Researcher: This site on the methylated-DNA--[protein]-cysteine S-methyltransferase of Desulfuromonas thiophila mixes positively charged arginines with small nonpolar patches and exposed backbone. How can a 63-residue minibinder satisfy all three?

Target: MRTAGPLPPLWWGQCVAPCWPDLQLTLAGSATQLLLLDLQPRQRAAALARLQPFARRHRLQLQPTPETRLQPWLQRLFARFPEPPRQVCWLALGTAFQRRVWQALQEIPPGQTRSYGQLAAAIGQPTACRAVARALAANPLLWLQPCHRIVPATGGLGGFRAGSTIKRQLLVQEGWIDDITARFGC

Starting binder: SDVTEEEKEEVAYRLRGLLQGARESDGPPDEEDKELLYEAIEILENEPEYSALVEEAREYLAQ

The predicted pose of the binder on its target:
């Protein structure tokens, strides 16, 4: 029987953002830093598939938290919506190479995209596109580390954990103009 | 035991990313690539909806 004890050092929870009713968020973190931000369409359970392996990989003991405890995080994440969030602290757990890739993502201005090759060149390793792709797939903090701004050099949107519809929505909200819109104007 | 639908979706997402990166950089898979390729094939090979993806993974692994 659990009676009393210290609060767990780390938490996780799921919620739906009011401004994104079709989107479910999975969050994990400490009192001061997010460690995981995953996005998924509301009807899917895929976010939990990321949570357990993430916790195991980094040897984290995550305890569920009530949705009401998430409200301050949601307010910070969406304070500038539809603009990208700026008032959220995070810690991106990963290898040194992964962190270099994720830091380079943050140099891509909102509304712009880069190819895998352009990102590899930006970190000084222009032949490392596959390793870059692996690091992008391992991104623990969707939206905050903007892997959605990476698209294939050959065109199209490529992959995104939350699906292509949400990837497009994130890009358009940041001022991106897709090929159809650019070709035919407004 | 059995792999969940969520685990299949996660490994497929990782595999698609790897294959997209491979299209932008020539060269055979390195050891980390092979680890993902073998993992993804093992998890997805008996799933009809992933058959084309598994085929692409096998072709890349054979390089």
């Amino acid at each position: 029987m659990r009676t009393a004890g210290p609060l767990p050092p780390l938490w996780w929870g799921q919620c739906v953002a009011p401004c994104w009713p079709d989107l479910q968020l999975t969050l994990a973190g400490s009192a001061t830093q997010l460690l995981l931000l995953d996005l998924q369409p509301r009807q899917r359970a895929a976010a939990l598939a990321r949570l357990q392996p993430f916790a195991r990989r980094h040897r984290l003991q995550l305890q569920p938290t009530p949705e009401t405890r998430l409200q301050p995080w949601l307010q910070r994440l969406f304070a500038r919506f539809p603009e990208p969030p700026r008032q959220v602290c995070w810690l991106a757990l990963g290898t040194a190479f992964q962190r270099r890739v994720w830091q380079a993502l943050q140099e891509i201005p909102p509304g712009q995209t880069r190819s895998y090759g352009q990102l590899a060149a930006a970190i000084g390793q222009p032949t490392a596109c596959r390793a870059v792709a692996r690091a992008l797939a391992a991104n623990p903090l969707l939206w905050l580390q903007p892997c959605h701004r990476i698209v294939p050099a050959t065109g199209g949107l490529g992959g995104f954990r939350a699906g292509s519809t949400i990837k497009r929505q994130l890009l358009v909200q940041e001022g991106w103009i897709d090929d159809i819109t650019a070709r035919f104007g407004c | 035991s059995d792999v969940t639908e969520e685990e299949k979706e996660e490994v497929a997402y990782r595999l698609r990313g790897l294959l997209q990166g491979a299209r932008e950089s020539d060269g055979p898979p390195d050891e980390e690539d092979k680890e993902l390729l073998y993992e993804a094939i093992e998890i997805l090979e008996n799933e009809p909806e992933y058959s084309a993806l598994v085929e692409e993974a096998r072709e890349y692994l054979a390089q």

Modeller: Every structure and binding outcome here is computed, not measured. Initially, the binder's first helix lays Y13 against target A137 and G159 to R161, and L18 against target R130 and R134, while E24 hydrogen-bonds to target backbone. Binder D30, E32 and D33 form salt bridges with target R134.

Researcher: With that as the baseline, what does L18→I/P29→V do?

Modeller: Predicted binding is sharply reduced. L18 rests against target R130 and R134, and loop residue P29 only grazes R130. The mutant cannot be placed reliably, and either replacement could be responsible.

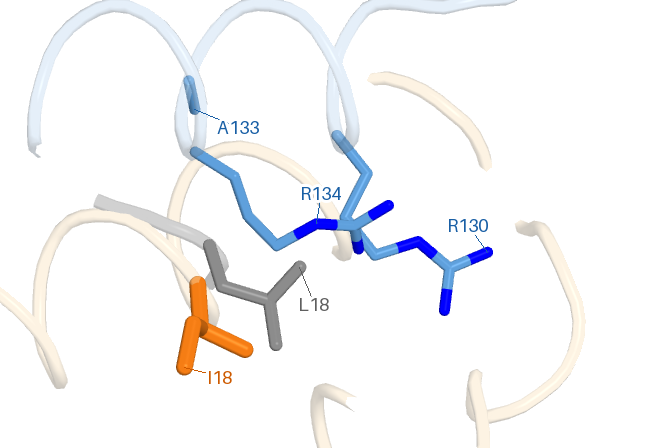
L18→I near target R130, A133 and R134, with the old side chain gray, the new one orange and target residues blue. The close-ups each come from a single predicted structure, whose polar contacts are dashed; only those that persist from model to model count as bonds in the text.

Researcher: And R14→M/S25→Y?

Modeller: It ranks far worse. In the baseline, R14 lies against target A137, while S25, in the loop, touches target C129 and hydrogen-bonds to the backbone of T127. No dependable complex emerges; tyrosine may be too large there, though its effect is not isolated.

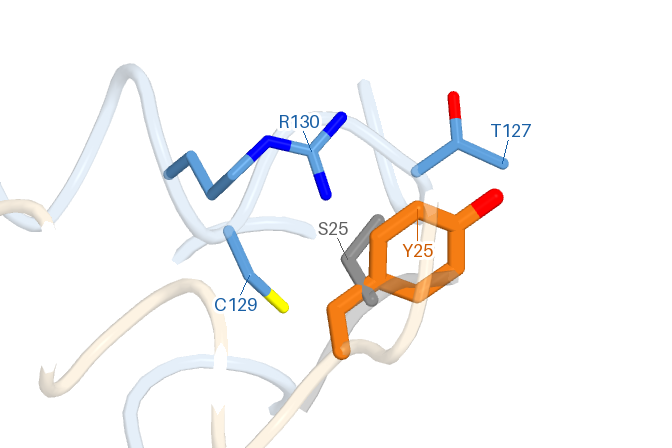
S25→Y beside target T127, C129 and R130.

Researcher: What about A22→F/S25→H?

Modeller: The modelled interaction gets much weaker. A22 and S25 are small residues sitting against target R130 and C129, respectively. Two rings could crowd that approach, but their positions are uncertain.

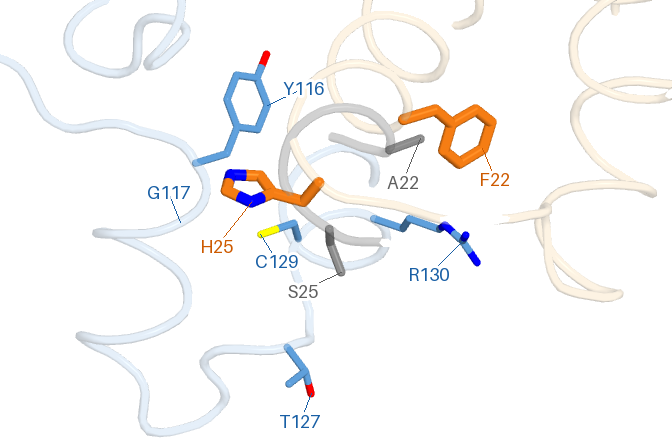
A22→F/S25→H with target Y116, T127, C129 and R130.

Researcher: How does G27→Y/Y60→W fare?

Modeller: It ranks worse. Loop residue G27 brushes target R130, and Y60, on the third helix, hydrogen-bonds to it. The mutant has no trustworthy placement, perhaps through losing glycine's flexibility or the hydroxyl at position 60.

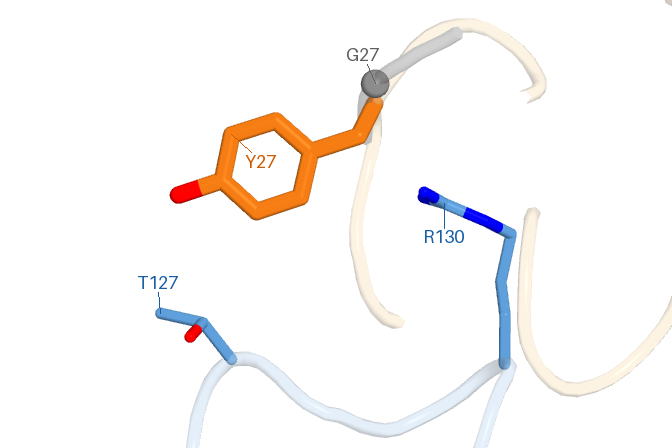
G27→Y near target T127 and R130.

Researcher: And R14→L/E24→D?

Modeller: Predicted binding is reduced. R14 contacts target A137, and E24 hydrogen-bonds to the backbone of target Y116, G117 and A153. Aspartate keeps the charge but is one carbon shorter, so it may not reach. The new contacts are unresolved, and leucine could also contribute.

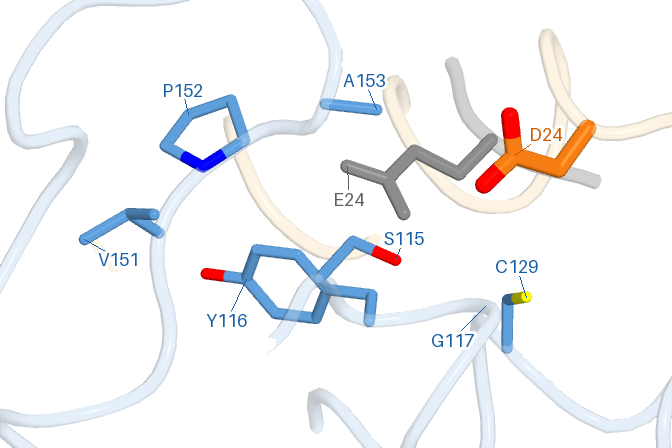
E24→D among target S115, Y116, G117 and A153.

Researcher: What happens with Y13→M/D33→A?

Modeller: This is predicted to be very damaging. It removes both the ring spanning target A137 and G159 to R161 and a carboxylate pairing with target R130 and R134. Either loss might explain why no convincing complex forms.

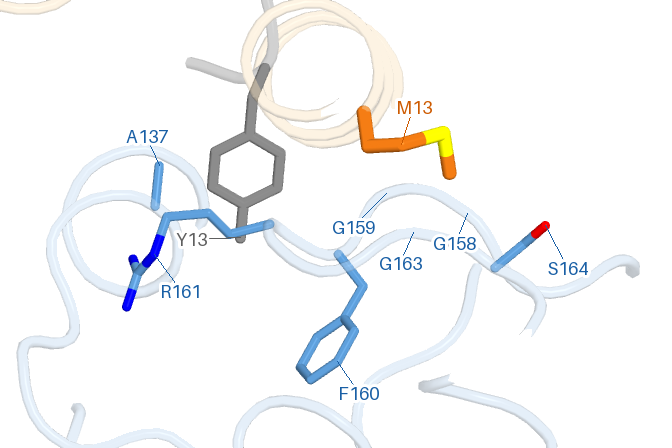
Y13→M against target A137, G159, F160 and R161.

Researcher: What about L18→I alone?

Modeller: It ranks far worse, so this replacement suffices to unsettle the modelled complex. Isoleucine is as hydrophobic as leucine but branches next to the backbone, which may suit the helix, or the approach to target R130 and R134, less well.

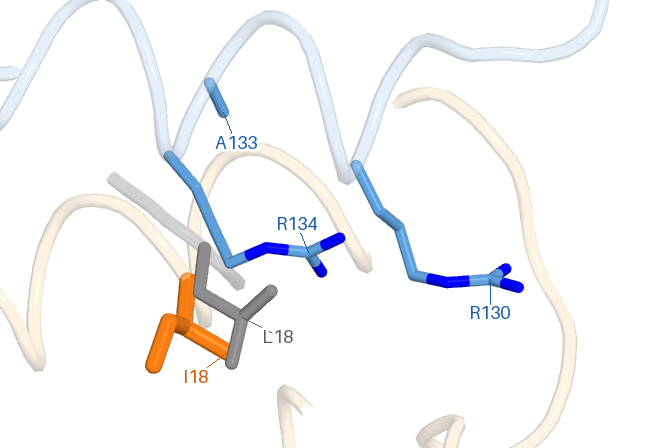
L18→I beside target R130, A133 and R134.

Researcher: And L18→W?

Modeller: Predicted binding is greatly improved, and this becomes the baseline. W18 meets the same target arginines, R130 and R134, while binder Y60 loses contact with R130. A broad aromatic face plausibly suits arginine's long chain and flat, charged tip better than leucine does.

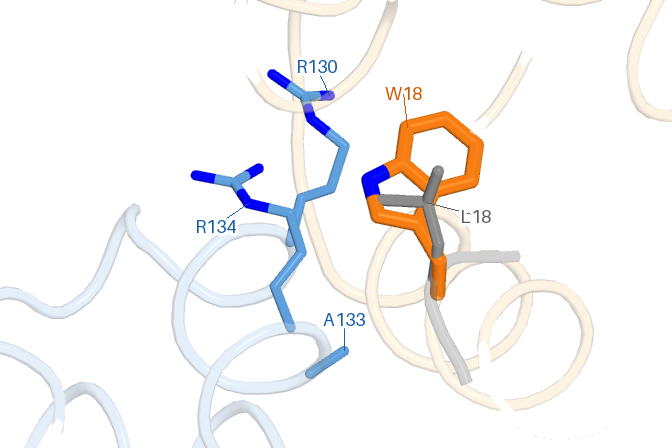
L18→W beside target R130, A133 and R134.

Researcher: What does G21→I/D33→Y do?

Modeller: It is predicted to weaken binding severely. G21 skims target Y116, C129, R130 and A133, where isoleucine may not fit, and tyrosine cannot make D33's salt bridges to target R130 and R134. Without a reliable arrangement, both explanations remain open.

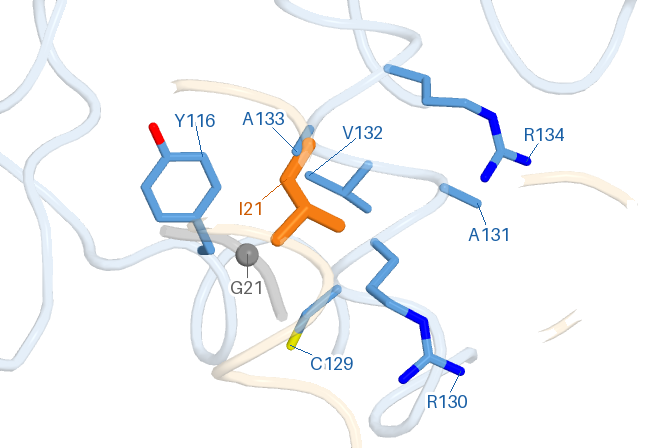
G21→I laid onto the earlier design's pose, near target Y116, C129, R130 and A133.

Researcher: And E10→F/G21→A?

Modeller: The modelled interaction gets stronger, and both replacements join the baseline. F10 rests on target R161 in place of a salt bridge, and A21 settles against target Y116 and C129, possibly filling a small gap. Binder L36 gains contact with target R134 as W18 loses it, and binder E6 shifts from target A46 to A47. Neither replacement can take sole credit.

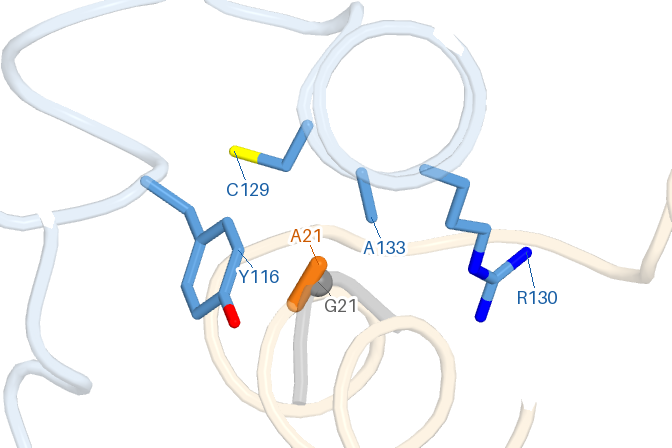
G21→A among target Y116, C129, R130 and A133.

Researcher: How about S25→K?

Modeller: Predicted binding is strongly reduced. In this baseline, S25 touches target C129 and hydrogen-bonds to R130. The mutant's placement is uncertain. Lysine may repel that arginine, but bulk would also fit the earlier tyrosine and histidine results.

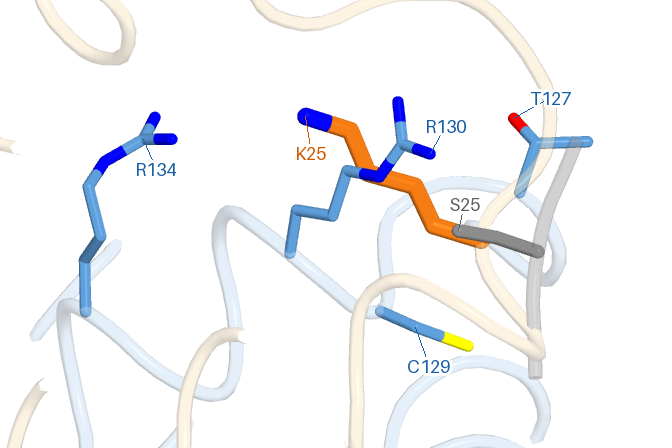
S25→K laid onto the earlier design's pose, near target T127, C129 and R130.

Researcher: What comes of G17→R/Q20→D?

Modeller: The pair is predicted to be advantageous and is carried forward. G17 hardly reaches the target, whereas R17 lies against target Y116 and L136 and hydrogen-bonds to Y116 and the backbone of C147 and G159. Those bonds may offset the nearby positive charge of target K167. D20 keeps Q20's contact with target P152 but loses Y116. Binder R23 now meets target T154, and binder Y60 regains its hydrogen bond to target R130. Each replacement's share is unknown.

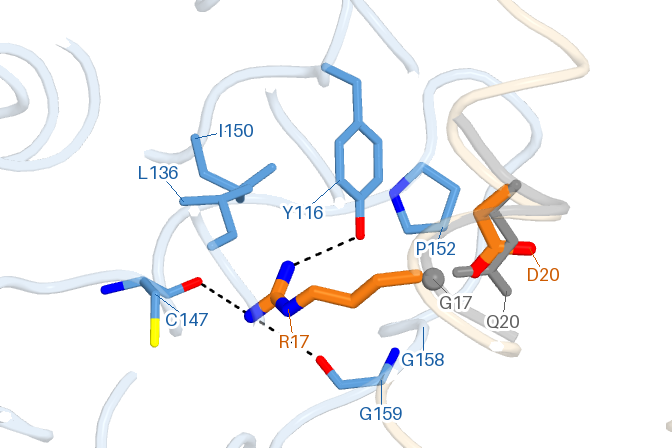
G17→R/Q20→D with target Y116, L136, C147, P152 and G159.

Researcher: And P29→L/Y60→L?

Modeller: Predicted binding is essentially unchanged, so the baseline stays. Position 29 still only grazes target R130, and L60 has no consistent partner. Binder D33 gains a salt bridge to R130, while binder E6, D26 and D30 lose interactions with target A47, R130 and R134, respectively. Y60's hydrogen bond appears dispensable here.

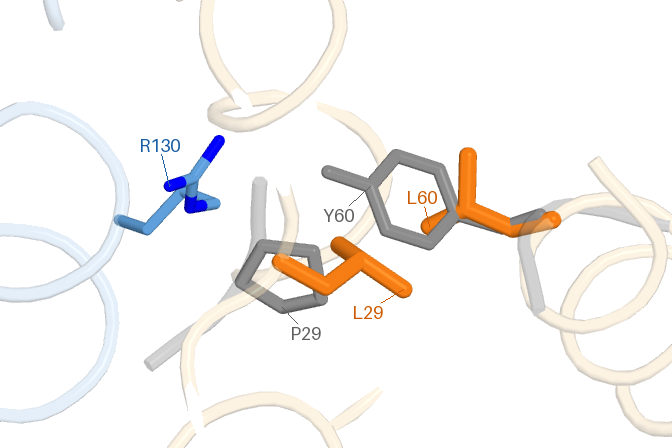
P29→L/Y60→L with target R130.

Researcher: What about E6→D/P29→V?

Modeller: It ranks far worse. E6 touches target A47 and P29 brushes target R130, modest contacts that do not explain losing a well-defined complex. Leucine at 29 is tolerated in the previous mutant, so losing proline alone seems an unlikely cause.

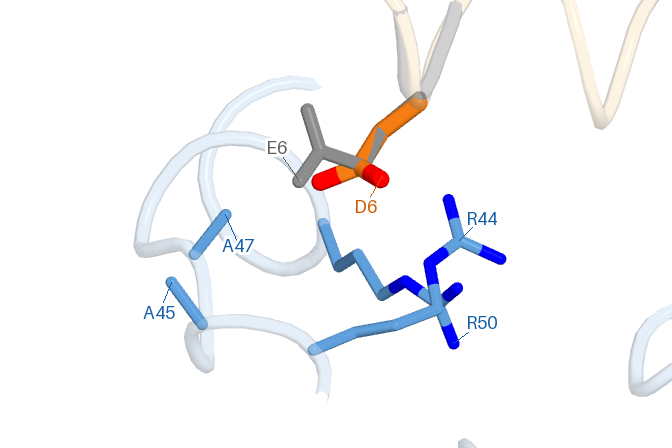
E6→D laid onto the earlier design's pose, near target R44, A47 and R50.

Researcher: And W18→I/E32→D?

Modeller: The modelled interaction gets far weaker. In the baseline, W18 covers target R130, and E32 lies along target R134 in a salt bridge. The mutant has no clear binding position. That echoes the earlier isoleucine at 18, though the shorter acid may also matter.

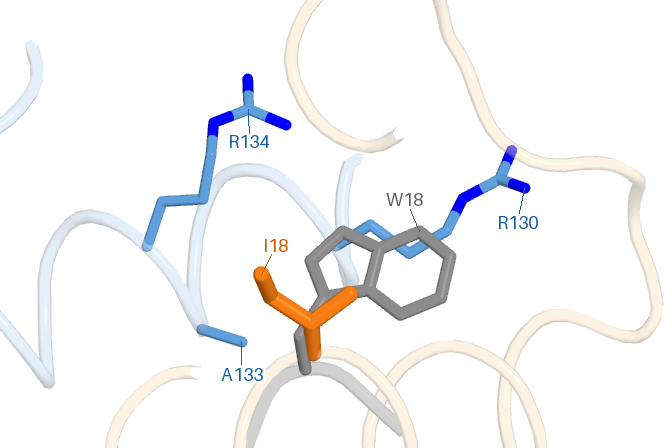
W18→I laid onto the earlier design's pose, beside target R130, A133 and R134.

Researcher: Which design ranks best overall?

Modeller: The one carrying E10→F/G17→R/W18 in place of L18/Q20→D/G21→A, that is, L18→W plus the two retained pairs. It ranks far better than the start, with a confidently predicted interface, although F10 is no longer among its steady contacts.

Final binder: SDVTEEEKEFVAYRLRRWLDAARESDGPPDEEDKELLYEAIEILENEPEYSALVEEAREYLAQ

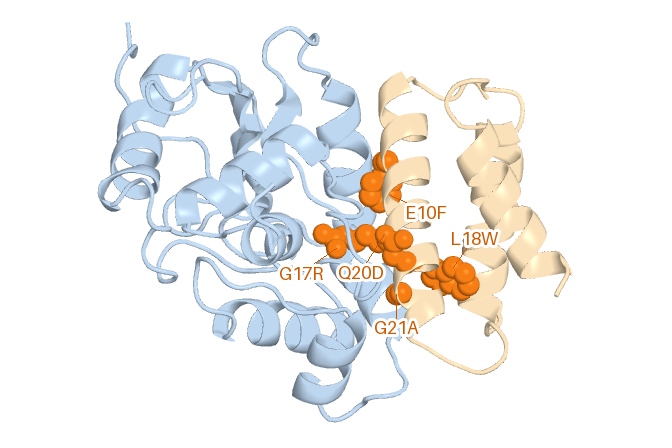
The whole final complex, with the target pale blue, the binder pale orange and side chains that differ from the start as orange spheres.

Researcher: What does this target want from a binder?

Modeller: The predictions favor a first helix with tryptophan at 18 against target R130, the only gain traced to a single replacement. Evidence from paired replacements supports alanine at 21 against target Y116 and C129, arginine at 17 reaching target backbone, with aspartate at 20 alongside, and retaining the ring of Y13 and the reach of E24. Binder D30, E32 and D33 supply negative charge around target R134, while the loop's backbone hydrogen-bonds to target R130 beside a small serine at 25.

They disfavor isoleucine at 18 and lysine at 25. More tentatively, they argue against bulky side chains at 21, 22 and 25, shorter acids at 24 and 32, and removing the charge at 33.